# Substitutions in a nanobody designed against a helix-turn-helix protein

The starting design is a 113-residue nanobody whose CDR2 and CDR3 lie against the helices and N-terminal loop of its target, a helix-turn-helix domain protein from Planctomycetota. The structures and binding effects described here may be plausible, but all are computed rather than measured.

Target: MSQPPLLLTVGEIARRLDTKVHRIEYIIRSRHIEATGWAGHARVFSEANFDHIASELKRIDEERSATHSQLSTRKEVTR

Starting nanobody: DVQLQASGGGSVQAGGSLRLSCVASQNVSNFLAMGWYRQVPGSQRERVALIIYSVTFYAGSVEGRFTISRDNAKNSIYLQMNNLKPEDSAVYYCRADRRGEYWGQGTQVTVSS

Here is the predicted structure of the unmutated complex.
């Protein structure tokens, strides 16, 4: 009776958030969000991941109205 | 199978308000994303507002004037539209996503100057 678990690729997440794939990839990388699994070579993410990504997208949008969030996030992206 | 029914459109003068409703055939908490889109003839649908759990997003042109909300008890989402402008005139559609994408039939909003 319960719906089966929903797993989403990055492209599907971007479509539901009506935003670009590269923004979703940036969030996943910079916030160290772990894929729930893989479908072939494509990462898949849970509903909990989706909620987390949506929340981070909202937070980034709010920080961009203040303009300095872009500078602070650059140091967190790579080693 | 999911059905969405949009209503609440109509004609108002600029500066007026309308509240759109979208009733789902199942519990709205079952969807990952729900929202409102609008379309004028000859253009693609554009996102107006999106709600994902408690997080909301708005098109820049409507921010501060429109509010999307969800009422789980009534299996509905709403779009409160304040300070309406002639450029808000369009057919408004509600959308829901889970495994697939579902659309309601449109409701016409006409704002006269």
């Amino acid at each position: 009776m319960s719906q089966p678990p929903l797993l989403l690729t990055v492209g599907e997440i971007a479509r539901r958030l009506d935003t670009k794939v590269h923004r979703i990839e940036y969030i996943i990388r910079s916030r160290h969000i772990e894929a729930t699994g893989w479908a072939g070579h494509a990462r898949v993410f849970s509903e909990a991941n989706f909620d987390h990504i949506a929340s981070e997208l909202k937070r980034i949008d709010e920080e961009r109205s203040a303009t300095h969030s872009q500078l602070s996030t650059r140091k967190e992206v790579t080693r | 199978d999911v059905q969405l029914q949009a209503s609440g459109g109509g004609s108002v003068q600029a500066g007026g308000s309308l509240r759109l409703s979208c009733v789902a055939s199942q519990n709205v908490s079952n969807f990952l994303a729900m929202g409102w889109y609008r379309q004028v003839p000859g253009s693609q649908r554009e996102r107006v507002a999106l709600i994902i759990y408690s997080v909301t997003f708005y098109a820049g042109s409507v921010e501060g004037r429109f509010t999307i909300s969800r009422d789980n008890a009534k299996n509905s989402i709403y779009l409160q539209m304040n300070n309406l402008k002639p450029e808000d005139s369009a057919v408004y559609y509600c959308r829901a996503d889970r495994r697939g994408e579902y659309w309601g039939q449109g409701t016409q909003v006409t704002v006269s100057s």

Numbering is sequential along each chain, not by an antibody scheme. Binder L32 in CDR1 sits against target L6, L8, E47 and F50. CDR2 covers target L17 and the helix from F50 to K58, while framework R47 hydrogen-bonds to the backbone of target L17. CDR3 reaches target P4, L6, R15, R16 and E47. Each trial modifies the incumbent, the best design so far, and is compared with it.

## Trial 1: D97K

With D97K in CDR3, predicted affinity falls. The aspartate forms a salt bridge with target R15 and rests against R16. Lysine brings a positive charge to those arginines, so repulsion is a likely cause, though the variant has no reliable pose to inspect.

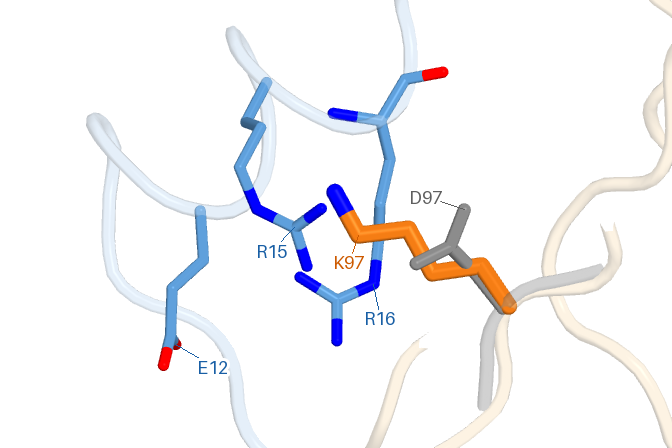
D97K laid onto the earlier design's pose, with the old side chain gray, the new one orange and target E12, R15 and R16 blue. Only one of the repeated predictions is pictured each time, with dashes for its possible hydrogen bonds; only those that persist from model to model count as bonds in the text.

## Trial 2: V55I + R99N

V55I + R99N comes out behind in the prediction. In CDR2, V55 touches target S55 and K58; in CDR3, R99 lies along target P4 and L6 and hydrogen-bonds to the P4 backbone. Isoleucine adds bulk and asparagine shortens the reach, but the binding mode becomes uncertain and neither can be singled out.

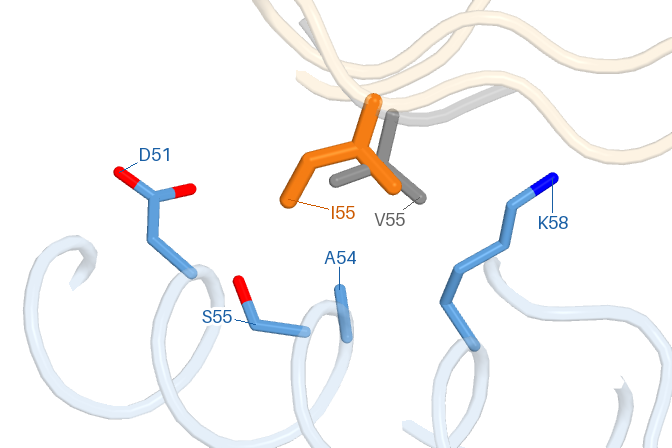
V55I beside target D51, A54, S55 and K58.

## Trial 3: D97L + R98N

D97L + R98N is predicted to diminish binding. Besides the acid facing target R15, this removes R98, which contacts target L6, makes a backbone hydrogen bond to R16 and pairs with E47. The complex cannot be modelled convincingly, perhaps because neither replacement can form a salt bridge.

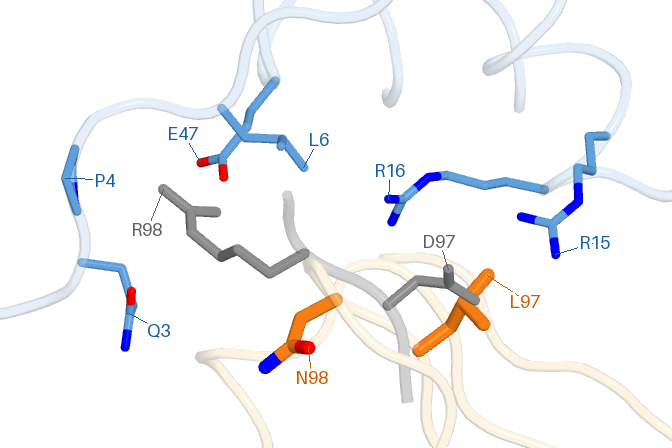
R98N and D97L with target L6, R15, R16 and E47.

## Trial 4: R98Y

R98Y gives a poorer predicted binder. No dependable pose emerges. Tyrosine could in principle cover target L6, but it has no charge to offer E47, suggesting that bulk alone does not replace this arginine.

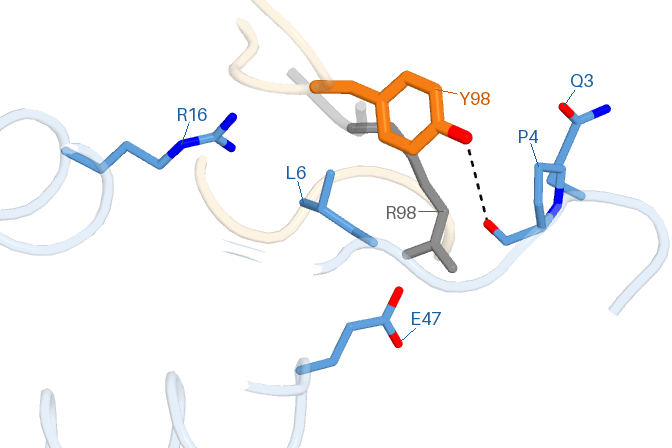
R98Y near target L6, R16 and E47.

## Trial 5: Y53S

Y53S in CDR2 is predicted to boost binding. The tyrosine leans on target D51, whereas serine only grazes it. A small polar group may suit this acidic spot better than a ring, although the contacts show no new bond to explain the gain. Y53S is carried forward.

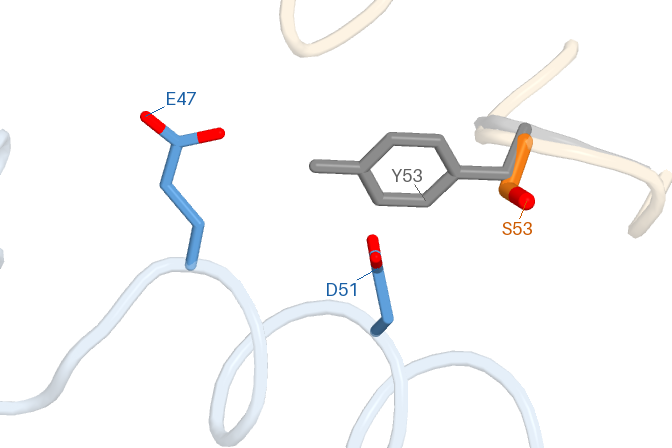
Y53S next to target E47 and D51.

## Trial 6: A33P + E101D

Predicted affinity falls sharply with A33P + E101D. In the incumbent, A33 has no persistent target contact and E101 only brushes target R15. Proline might distort CDR1, and aspartate shortens the acid's reach in CDR3, but with the pose unresolved these remain guesses.

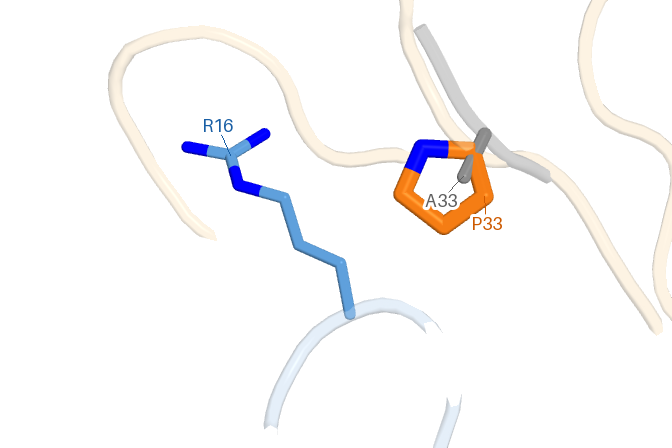
A33P with target R16.

## Trial 7: L32F

L32F comes out far behind in the prediction. The leucine is surrounded by target L6, L8, R16, E47 and F50. Phenylalanine keeps the hydrophobic character yet yields no trustworthy pose, so its rigid ring is probably too big for the space.

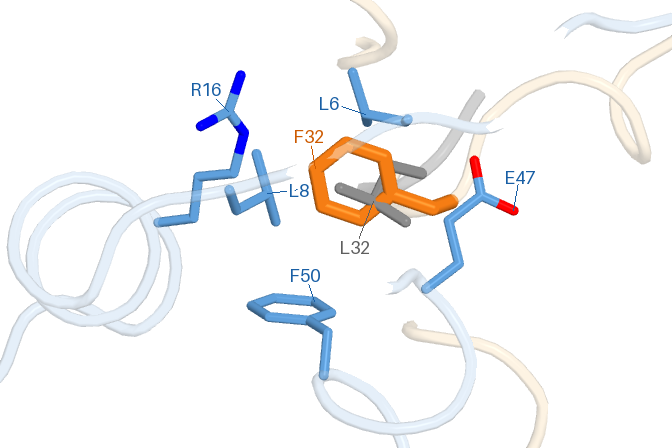
L32F among target L6, L8, R16, E47 and F50.

## Trial 8: D97Y

D97Y makes a much poorer predicted binder. Here the aspartate contacts only target R16, without its earlier bridge to R15, and the tyrosine variant cannot be placed with confidence. Along with the lysine and leucine results, this suggests that a small acid suits this basic patch even without a steady salt bridge.

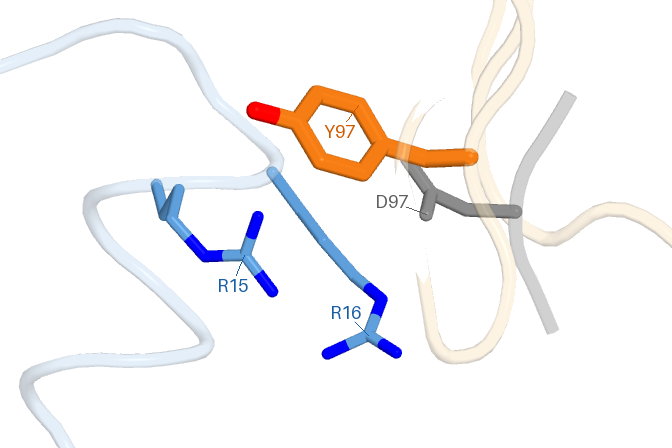
D97Y facing target R15 and R16.

## Trial 9: I52D + R99H

I52D + R99H is predicted to diminish binding greatly. I52 in CDR2 covers target L17, F50 and A54, a nonpolar surface where a charge is likely to be costly. Histidine may also be too short for R99's hydrogen bonds to target Q3 and P4. The docking is uncertain, and either could be responsible.

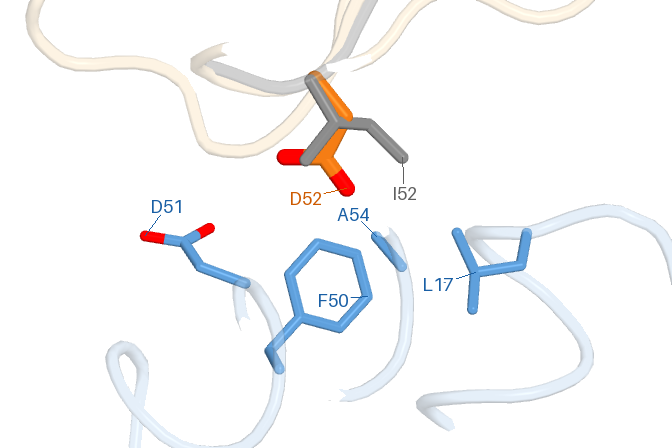
I52D laid onto the earlier design's pose, with target L17, F50, D51 and A54.

## Trial 10: I52V + S54D

Predicted affinity rises with I52V + S54D. Valine keeps the nonpolar contacts with target F50 and A54 but gives up L17. Binder position 54, also in CDR2, has no lasting target contact as either serine or aspartate. The contacts do not explain the improvement or show which substitution supplies it. Both join the incumbent.

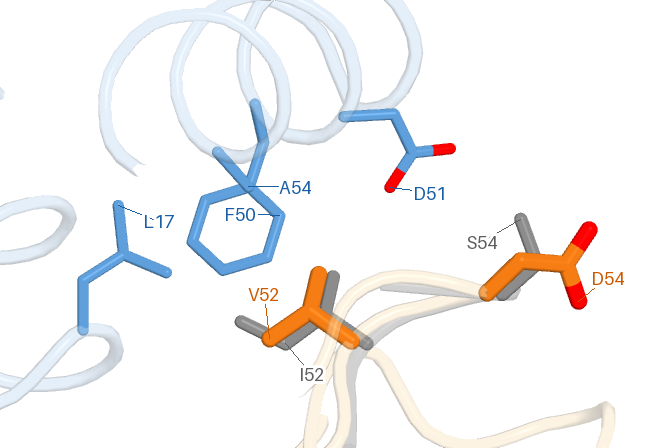
I52V and S54D with target L17, F50, D51 and A54.

## Trial 11: F57L + R99K

F57L + R99K lands far behind in the prediction. In CDR2, F57 spans target A54, L57 and K58, while leucine reaches only K58. Lysine at 99 trades target P4 and L6 for a backbone hydrogen bond to R16. Binder V52 picks up target D51, but that apparently cannot offset losses in both loops.

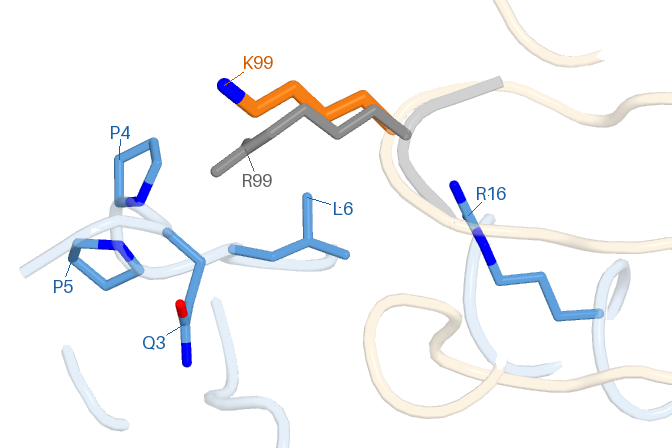
R99K with target Q3, P4, P5, L6 and R16.

## Trial 12: L50R + T56S

L50R + T56S in CDR2 is a much poorer predicted binder. L50 rests on target L17, whereas arginine merely skims R16, L17 and D18. Serine keeps T56's backbone hydrogen bond to target K58. Binder V52 gains target L17 and S53 bonds to D51, but F57 loses A54. Replacing a hydrophobic contact with a charge is the likelier culprit, though it is not tested alone.

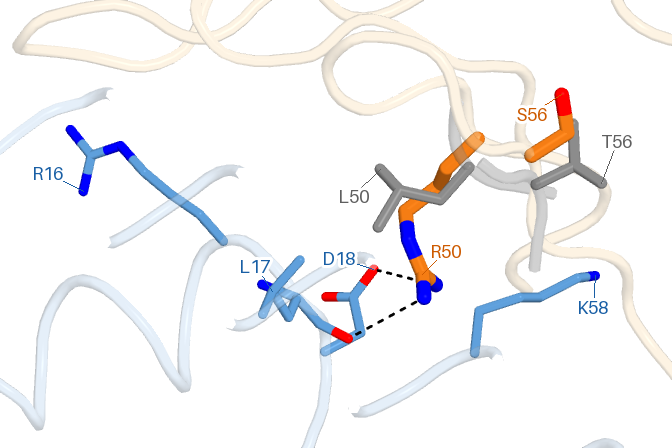
L50R and T56S near target R16, L17, D18 and K58.

## Trial 13: T56K

T56K leaves predicted affinity essentially unchanged. Both residues make the same hydrogen bond to target K58 through their backbone, which probably explains why the side chain matters little here. The incumbent keeps threonine.

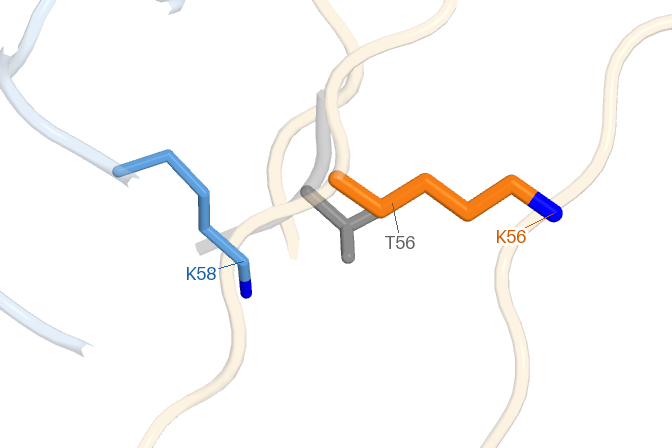
T56K beside target K58.

## Trial 14: R95D + R99K

With R95D + R99K in CDR3, predicted affinity falls steeply. R95 lightly touches target R15 and R16, so an acid might seem suitable, yet aspartate finds no stable contact. K99 leaves target P4 and L6 and only grazes R15. Binder R98 loses target L6 and shifts its backbone bond from R16 to R15, while F57 loses A54. CDR3 appears to slip out of position, through either substitution or both.

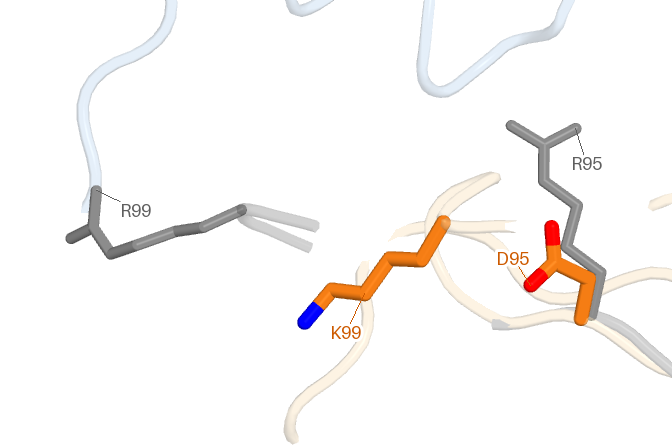
R99K and R95D, with the old binder laid onto the new pose and no target residue near enough to draw.

## Trial 15: R98P

R98P is predicted to diminish binding severely. Proline hardly reaches target L6 and R16, and both the E47 salt bridge and the backbone bond to R16 disappear. It lacks a charge and a backbone NH, which could account for both losses. A new hydrogen bond from binder S53 to target D51 does not compensate.

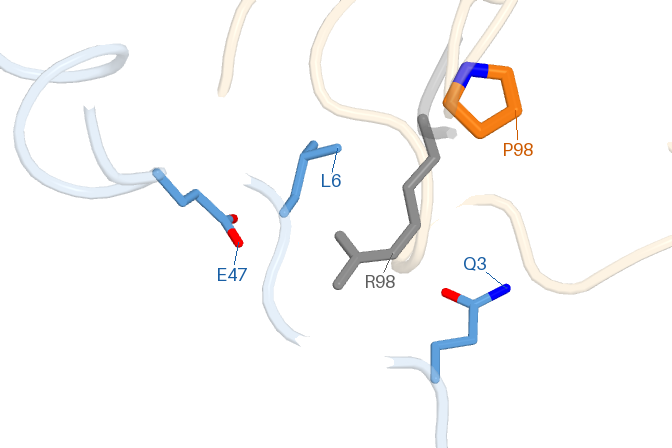
R98P with target Q3, L6 and E47.

## Trial 16: L32Q + T56Y

L32Q + T56Y finishes far behind in the prediction. Glutamine keeps target L6 and F50 and hydrogen-bonds to R16, but loses L8 and E47. Tyrosine preserves the backbone bond to target K58. Binder V52 and F57 gain target L17 and S53 bonds to D51, while F57 loses A54. A long polar side chain may fit poorly at 32, though the tyrosine could also contribute.

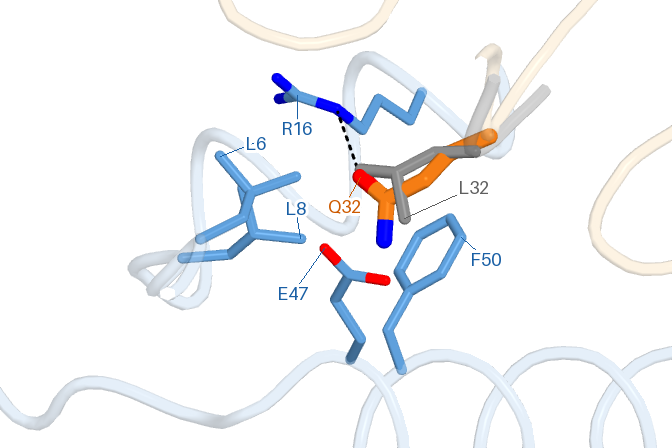
L32Q among target L6, L8, R16, E47 and F50.

## Trial 17: L32T + G100T

L32T + G100T comes out ahead in the prediction. T32 gives up target L6 and L8, keeps E47 and F50, and hydrogen-bonds to R16. In CDR3, T100 brushes target R16 where glycine had no regular contact, and binder R95 gains a hydrogen bond to the R16 backbone. Glutamine at 32 also bonded to R16, so that bond alone is an unlikely explanation. Threonine's compactness or a stiffer CDR3 may help, but the effects cannot be separated. Both substitutions are kept.

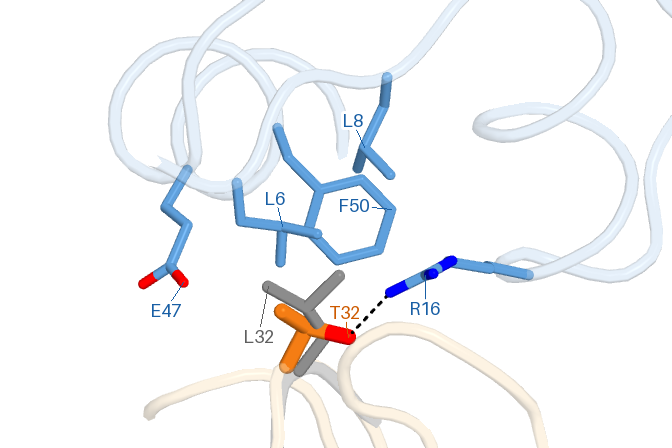
L32T among target L6, L8, R16, E47 and F50.

## What this target wants from a binder

The best design carries L32T + I52V + Y53S + S54D + G100T. It is a far better predicted binder than the start, with a moderately confident modelled interface.

Final nanobody: DVQLQASGGGSVQAGGSLRLSCVASQNVSNFTAMGWYRQVPGSQRERVALIVSDVTFYAGSVEGRFTISRDNAKNSIYLQMNNLKPEDSAVYYCRADRRTEYWGQGTQVTVSS

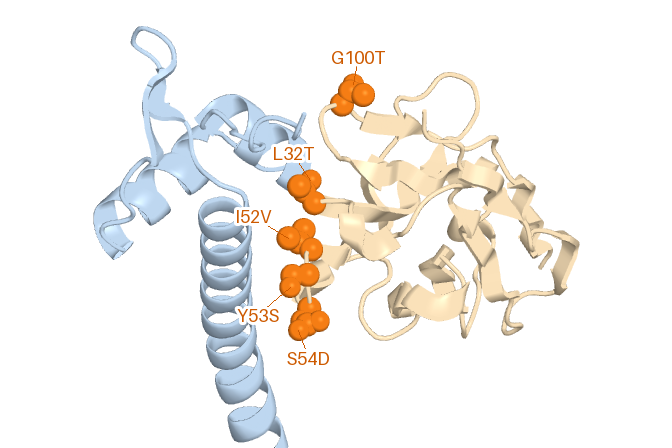
The final complex, with the target pale blue, the binder pale orange and side chains that differ from the start as orange spheres.

In CDR3, the predictions favor keeping the charged residues. Binder R98 bridges to target E47 and contacts L6 and R16, while D97 and E101 face the target's R16 and R15. Binder R95 and the framework's Y37 and R47 gather around target D18. R99 follows target P4 and L6; every variant replacing it fares worse, although each carries a second substitution.

In CDR2, they favor nonpolar side chains at binder 50, 52, 55 and 57 over target L17 and the F50–K58 helix, and serine over tyrosine at 53. Position 56 binds through its backbone and tolerates lysine. At 32 in CDR1, the favored design has a compact threonine that touches target F50 and bonds to R16.

The changes to avoid most clearly are a ring at binder 32, lysine or tyrosine at 97, and tyrosine or proline at 98. Paired substitutions also argue against charges at 50 or 52 and a smaller side chain at 57.